A nanobody against a molybdopterin synthase sulfur carrier subunit

A glutamate on one of the target's helices offers its carboxylate to a run of residues in the nanobody's CDR2. Beside it lies a largely nonpolar helical surface, with a loop bearing an aspartate and a histidine off to one side. The target is the molybdopterin synthase sulfur carrier subunit from Acidimicrobiales, and the binder is a VHH of 112 residues. All structures and all effects on binding described here come from computation, and none has been measured.

Target sequence: MPRLLFFAAAREAAGLGAMDVTATTVSEAIGEAVARLPDSFGMVLPSCRVWLNGEPTDGHERCGEADEIAFIPPVSGGSL

Starting nanobody: EVQLVESGGGLVQAGGSLRLSCVASGIPFGDRFMAWYRQPPGNERDWVATISSRQITLADSVKGRFTVSRDNAKNTLYLQMNSLEPEDTATYYCWDLIRQIWGQGTLVTVSS

Co-folded model of the target and the binder:
Amino acid sequence: MPRLLFFAAAREAAGLGAMDVTATTVSEAIGEAVARLPDSFGMVLPSCRVWLNGEPTDGHERCGEADEIAFIPPVSGGSL
Amino acid sequence: EVQLVESGGGLVQAGGSLRLSCVASGIPFGDRFMAWYRQPPGNERDWVATISSRQITLADSVKGRFTVSRDNAKNTLYLQMNSLEPEDTATYYCWDLIRQIWGQGTLVTVSS
């Protein structure tokens, strides 16, 4: 199962720092997270970068047991 | 380069319906993670819905009234809005999370 990691504001919005998902692509993994997490996570998503194993992703990549998908918000001075 | 263009906004009476479209260009639409956001006048942008290849999630405030669909042949994401309320008045944006690209927005005004 791929593991999602949430940092900074993404962790606060998600209410946890990590979760495991059953999805097999990055895009589906993000969709599973949004479905399971509070609406506040959907609100923070526009400020987040999404990385697969430390690299930028197109969302089409397959993902599995050894993979980590990180949600990394940038430093921001305010809401957008 | 990827561009997103929203359309379908306008003035509608409370209880009415509208269907918004978001057309993507530059890259095949496929199973990309996409979302709808809205910004009410004078307020912060708010999350409305997300879609991945198989998962659609709606904000609590619009569940049962809004639906999301995708037509990959036309590279178009849709937002069907039913039972509209004055509080749904906003500029609606589609968004591609991975590319962090927003459309220009389309204004929806719901009169009472």

Numbering runs sequentially along each chain and follows no antibody scheme. In the starting model, the glutamate, target Glu28, hydrogen bonds with binder Ser52, Ser53 and Arg54. In CDR1, the backbones of Asp31 and Phe33 bond to target Ser27, and the Phe33 ring lies against target Ile30, Gly31, Val34 and Leu45. CDR3 reaches target Ile30, Leu45, Pro46 and Asp58, while framework residues cover Val34, Asp39, Gly42, Met43 and Pro46. Each mutant is one substitution in the nanobody, made on the best design so far and compared with it.

T57F, in CDR2, ranks worse than the starting design. Binder Thr57 rests against target Val34 and Ala35, and with phenylalanine there the complex cannot be modelled reliably. A short side chain already reaches this helix face, so a ring may simply be too long, though no dependable structure confirms it. Threonine stays.

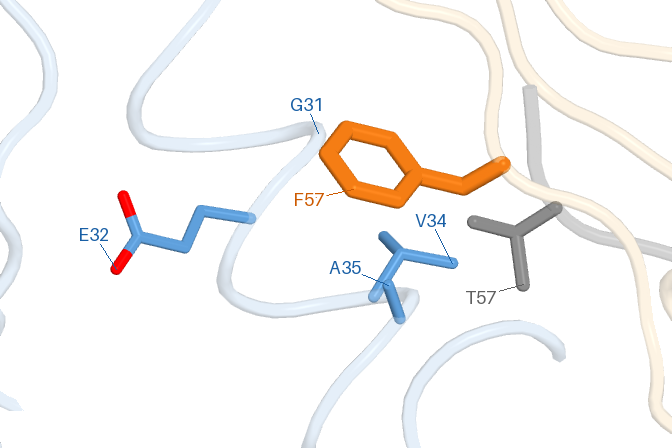
T57F beside target Gly31, Glu32, Val34 and Ala35, with the old side chain in gray, the new one in orange and target residues in blue. Dashes in these pictures mark polar contacts in a single prediction; a bond that most other predictions lack is treated as absent in the text.

With D31F, in CDR1, predicted affinity is far lower. Binder Asp31 hydrogen bonds to target Ser27 through its backbone, and the mutant has no trustworthy placement on the target. Phenylalanine has the same backbone groups, so the trouble more likely lies in swapping a small charged side chain for a bulky nonpolar one. Aspartate is kept.

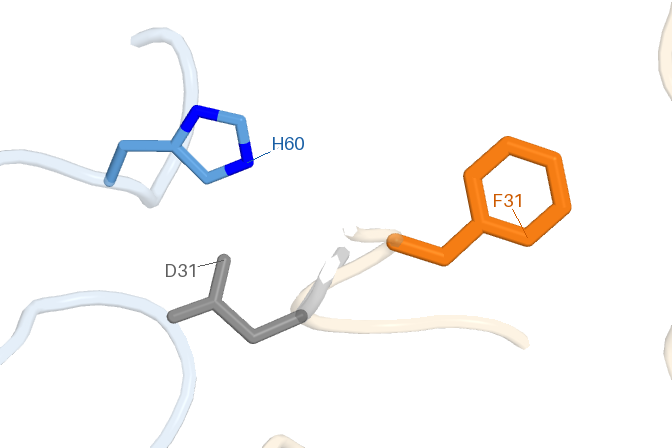
D31F near target His60, with the mutant overlaid on the earlier design's pose.

S52G, in CDR2, ranks worse. The hydroxyl of binder Ser52 hydrogen bonds to target Glu28, and the glycine mutant's binding mode is uncertain. Glycine removes the hydroxyl, but it also removes the beta carbon and frees the backbone, and this mutant alone cannot separate those effects. The substitution is dropped.

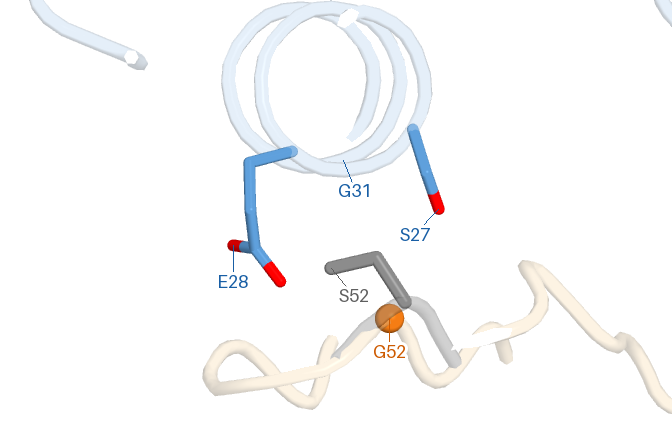
S52G with target Ser27, Glu28 and Gly31.

Q100D, in CDR3, lowers predicted affinity. Binder Gln100 only grazes target Pro46 and Cys48, yet with aspartate the model no longer settles on a convincing complex. Such faint contacts do not explain the loss, and the starting design remains the reference.

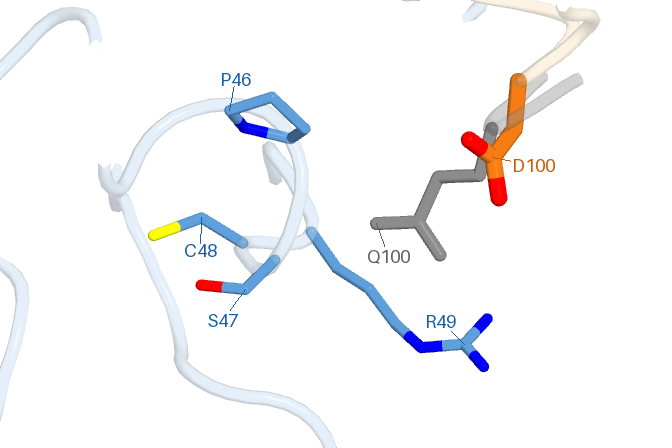
Q100D next to target Pro46, Ser47, Cys48 and Arg49.

R32S, in CDR1, ranks better and becomes the best design so far. Binder Arg32 just brushes target Ser27 and His60, and serine makes no lasting contact at all. The neighboring Asp31 also gives up its backbone hydrogen bond to Ser27. No added contact accounts for the gain. One possibility is that a long, charged side chain with little to hold is a burden at this edge of the interface.

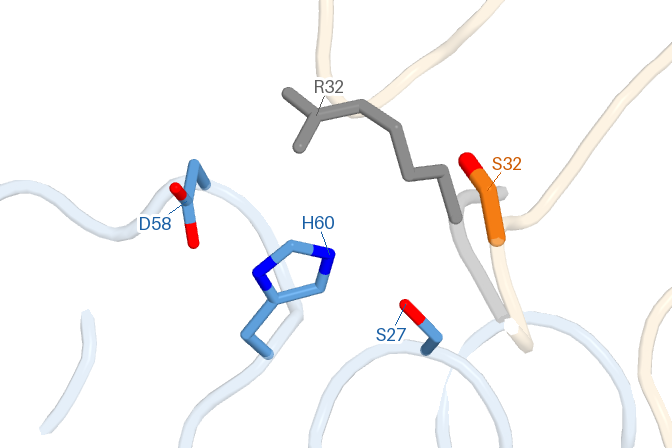
R32S with target Ser27, Asp58 and His60.

S53W, in CDR2, ranks far worse than the R32S design. Binder Ser53 hydrogen bonds to target Glu28 through both backbone and side chain, whereas the tryptophan mutant yields no credible docked structure. The large indole may be hard to accommodate so close to the glutamate. Serine is retained.

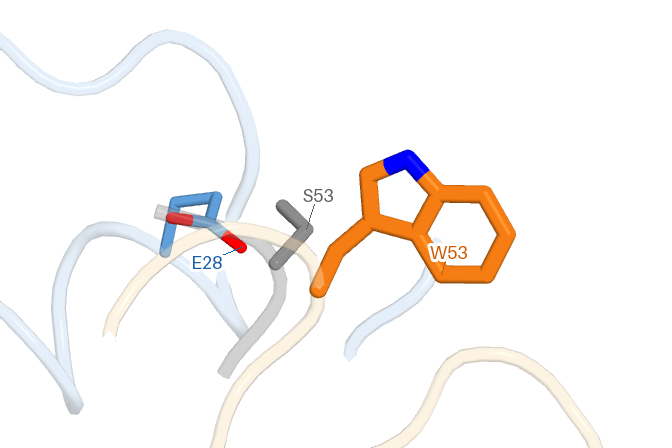
S53W beside target Glu28.

S53H, at the same position, leaves predicted affinity about unchanged. Histidine loses both of serine's hydrogen bonds to target Glu28 and leans against that residue instead. Elsewhere, binder Phe33 gains a backbone hydrogen bond to target Ser27, and binder Leu97 reaches target Val50. The serine's bonds appear replaceable, which points to bulk as tryptophan's likelier problem. With no gain, histidine is not adopted.

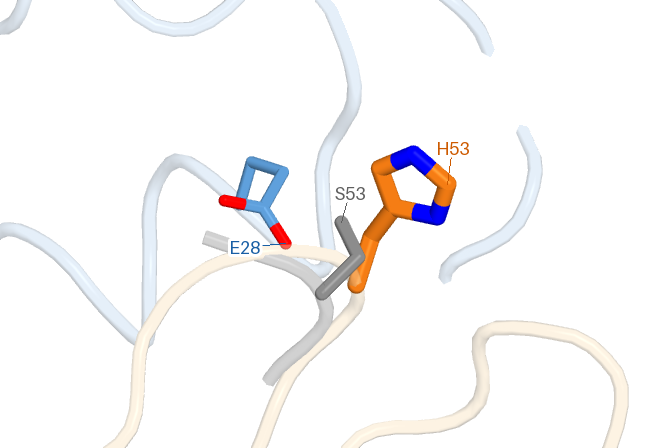
S53H beside target Glu28.

I98F, in CDR3, ranks far better. In the R32S design, binder Ile98 touches only target His60. Phenylalanine lies against Val26, Ser27 and Ile30 on the helix and against Thr57, Asp58 and Gly59 in the target's loop. Binder Asp31 now meets His60, and binder Leu97 adds a contact with target Leu45. The ring seems to fill a recess between helix and loop that isoleucine leaves open, burying a flat nonpolar face against aliphatic side chains and backbone. The best design so far now carries R32S and I98F.

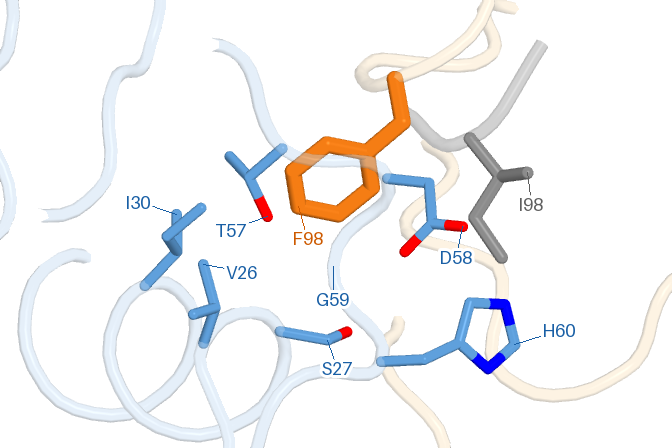
I98F among target Val26, Ser27, Ile30, Thr57, Asp58, Gly59 and His60.

G30E, in CDR1, ranks about level with that design. Neither glycine nor glutamate holds a persistent contact with the target, so the new charge probably faces solvent. Binder Ser32 picks up a backbone hydrogen bond to target Ser27 and binder Leu97 touches target Val50, without an evident benefit. Glycine stays.

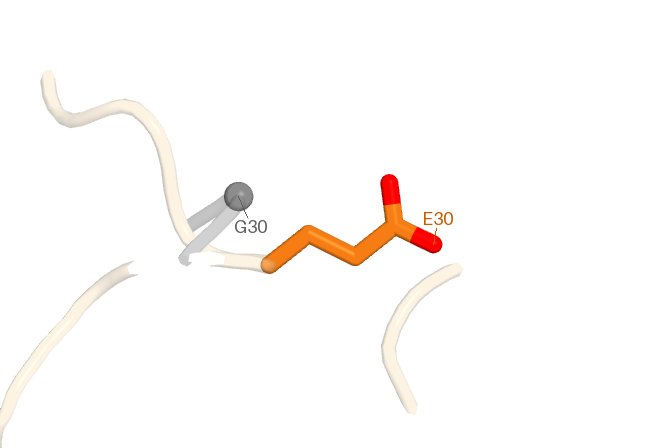
G30E, with no target residue near enough to be drawn.

For S53G, in CDR2, predicted affinity is essentially the same. Glycine loses serine's hydrogen bonds to target Glu28, and its neighbors rearrange. Binder Ser52 trades the Glu28 side chain for the Glu28 backbone and for target Ser27, binder Arg54 loses its backbone bond to Glu28, and binder Phe33 leaves target Gly31. Together with histidine, this suggests that CDR2 has several comparable ways to sit on the helix, although tryptophan is not accommodated. Ser53 remains.

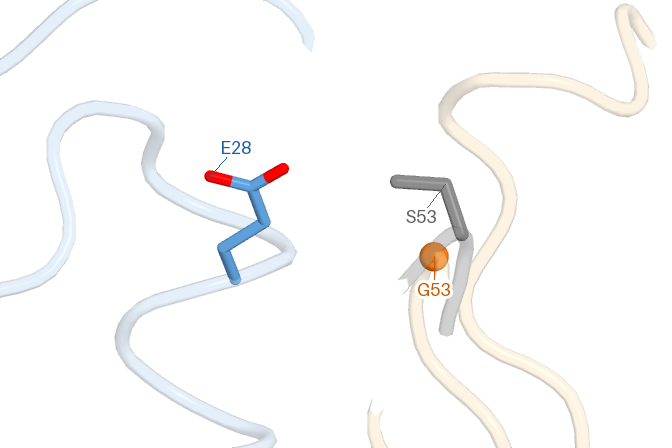
S53G beside target Glu28.

S52A, also in CDR2, makes no real difference to the ranking. Alanine cannot form serine's hydrogen bond to target Glu28 but still nestles against it. Binder Leu97 gains target Val50, while binder Phe33 loses target Gly31. The hydroxyl therefore looks dispensable, and the earlier loss with glycine may reflect the missing beta carbon or a looser backbone, bearing in mind that it was tested on the starting design. Serine is kept.

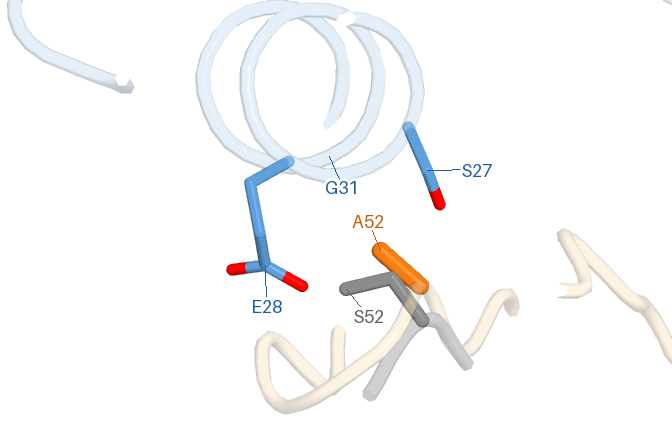
S52A with target Ser27, Glu28 and Gly31.

F98Y, in CDR3, gives far lower predicted affinity. Tyrosine hydrogen bonds to target Ser27 and lies along Asp58, Gly59 and His60, but it gives up phenylalanine's contacts with target Val26, Ile30 and Thr57. Binder Asp31 also loses target His60. The hydroxyl probably finds neither room nor a partner in the nonpolar part of the recess, displacing the ring toward its polar rim. The new hydrogen bond does not make up for this, and Phe98 stays.

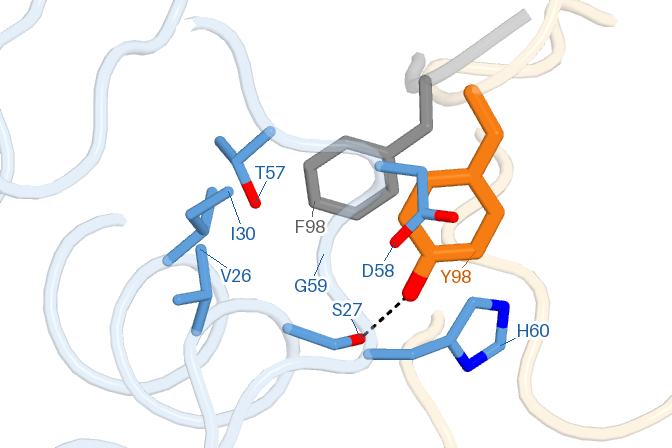
F98Y among target Val26, Ser27, Ile30, Thr57, Asp58, Gly59 and His60.

D31E, in CDR1, ranks about the same. Glutamate lies against target His60 just as aspartate does, keeping the charge and adding one methylene. Set beside the phenylalanine result on the starting design, this suggests that a flexible acidic side chain suits the spot better than a bulky nonpolar one. Aspartate is retained.

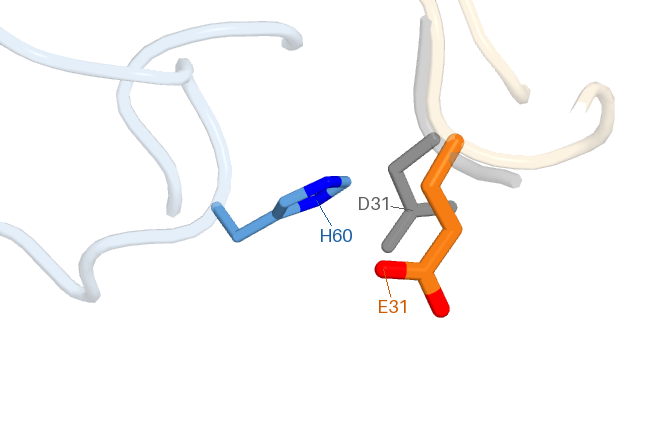
D31E near target His60.

Q55I, in CDR2, has little effect on predicted affinity. Binder Gln55 lies over target Gly31 and Ala35, and isoleucine keeps Gly31 while exchanging Ala35 for Glu32. Binder Asp31 also gains a hydrogen bond to target His60. Polar and nonpolar side chains seem to cover this part of the helix about equally well, and the substitution is not carried forward.

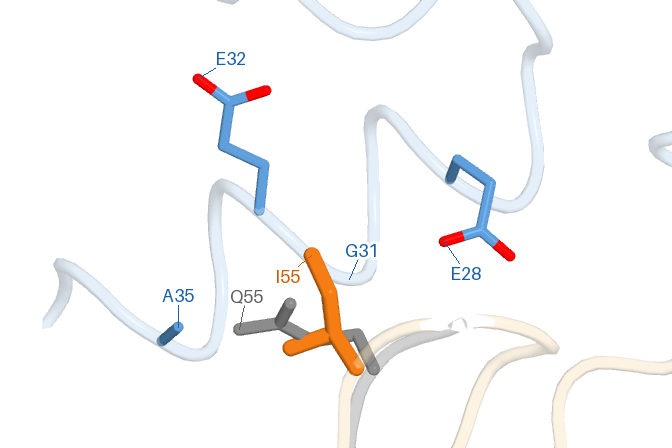
Q55I with target Glu28, Gly31, Glu32 and Ala35.

T50I, in CDR2, ranks worse. Both threonine and isoleucine touch target Val34, so the larger side chain finds no new partner. Binder Ser52 and Ser53 lose their hydrogen bonds to target Glu28, while binder Gln55 gains one to the backbone of target Glu32. Since other mutants shed Glu28 bonds without penalty, their loss may be a sign that the added bulk shifts CDR2 on the helix, and not the whole cause. Thr50 stays.

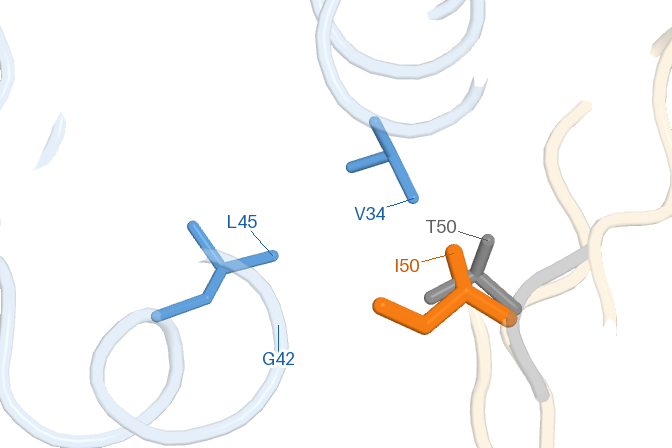
T50I with target Val34, Gly42 and Leu45.

With F33Y, in CDR1, the design ranks far worse. Binder Phe33 sits against target Ile30, Gly31 and Leu45. Tyrosine keeps Ile30 and Leu45 but loses Gly31, and binder Thr50 comes away from target Val34. The hydroxyl gains no hydrogen bond with the target, so the likely cost is a polar group crowded into a nonpolar patch. Phenylalanine is kept.

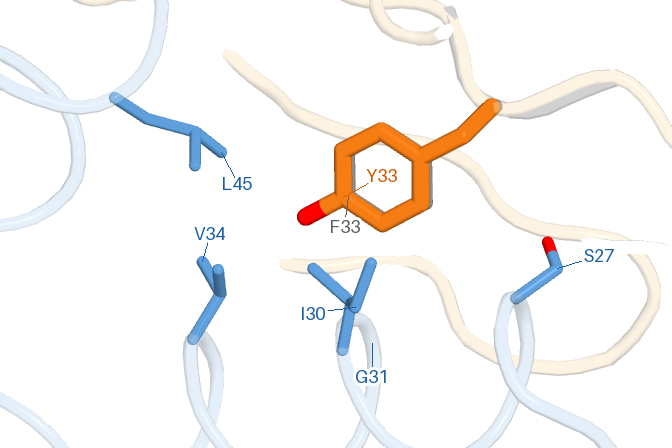
F33Y with target Ser27, Ile30, Gly31, Val34 and Leu45.

F33L, at the same position, holds predicted affinity roughly steady. Leucine retains only target Ile30, letting go of Gly31 and Leu45. It touches less of the target than tyrosine does and still fares much better, which suggests that staying nonpolar and within the available space matters more here than being aromatic. It offers no advantage, so Phe33 remains.

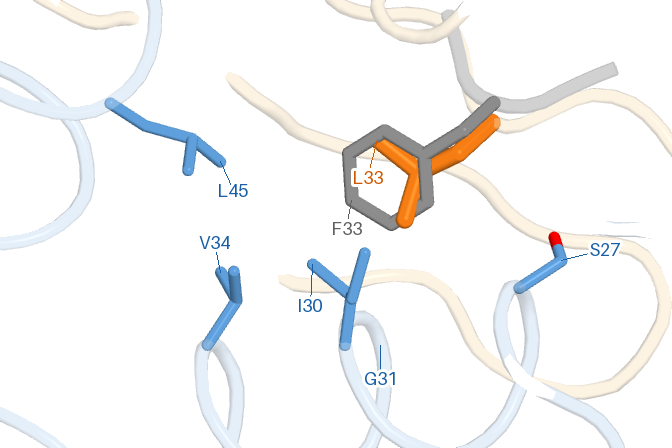
F33L with target Ser27, Ile30, Gly31, Val34 and Leu45.

F98K, in CDR3, ranks far worse. Of phenylalanine's partners, lysine keeps only target Asp58, and it forms no salt bridge there. Binder Asp31 loses target His60, Gln55 loses target Gly31, and Trp95 loses target Leu45. Binder Phe33 gains target Val34 and Gln55 bonds to the target Glu32 backbone, but these do not compensate. Like isoleucine and tyrosine, lysine appears to leave the nonpolar part of the recess unfilled. Phe98 is retained.

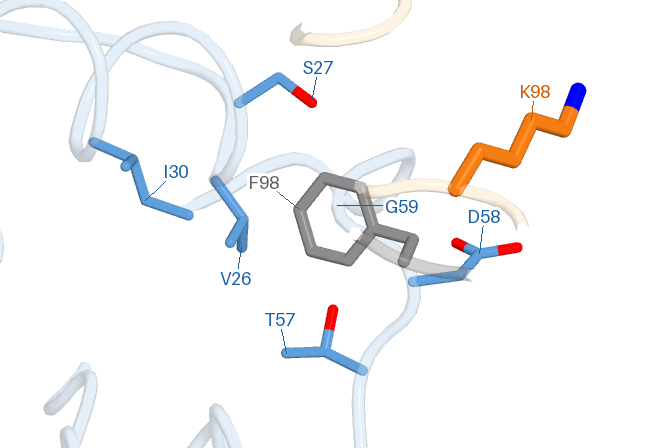
F98K among target Val26, Ser27, Ile30, Thr57, Asp58 and Gly59.

R54N, in CDR2, leaves the ranking about where it was. Binder Arg54 lies against target Glu28 and hydrogen bonds to it through the backbone. Asparagine also lies against it and bonds through its side chain instead. The arginine makes no salt bridge in the model, which may be why its charge is not missed. The substitution is not adopted.

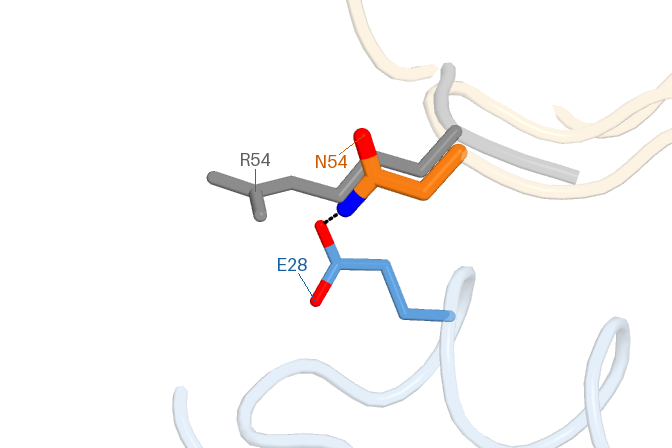
R54N beside target Glu28.

The best design overall carries R32S and I98F. It ranks far better than the starting nanobody, with the larger step coming from I98F, and its interface is predicted with confidence.

Final nanobody: EVQLVESGGGLVQAGGSLRLSCVASGIPFGDSFMAWYRQPPGNERDWVATISSRQITLADSVKGRFTVSRDNAKNTLYLQMNSLEPEDTATYYCWDLFRQIWGQGTLVTVSS

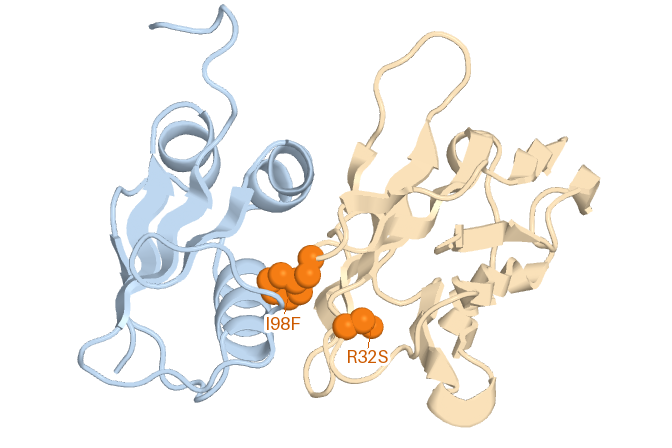
The final complex, with the target in pale blue, the binder in pale orange and the side chains that differ from the start as orange spheres.

Above all, the predictions favor nonpolar side chains that fit the surface around target Ile30. At binder position 98 they favor phenylalanine, spanning from Val26, Ser27 and Ile30 to the target's Thr57, Asp58 and Gly59, well ahead of isoleucine, tyrosine or lysine. At binder position 33, phenylalanine and leucine both serve. A tyrosine hydroxyl is strongly disfavored at either position. Binder Tyr37, Trp47, Asp60, Trp95, Leu97 and Trp102 complete the modelled interface over target Ile30, Val34, Asp39, Gly42, Met43, Leu45 and Pro46, but none is varied here, so their individual worth is unknown.

In CDR2, the predictions are more sensitive to size than to any single hydrogen bond with target Glu28. They favor threonine over the larger residues tried at binder positions 50 and 57, both against target Val34. They accept serine or alanine at 52 and serine, histidine or glycine at 53, and they tolerate the changes tried at 54 and 55. Around the edge, they prefer serine to arginine at binder position 32 and accept either acidic residue at 31. The substitutions to avoid, on these predictions, include glycine at 52, tryptophan at 53, phenylalanine at 31 and aspartate at 100.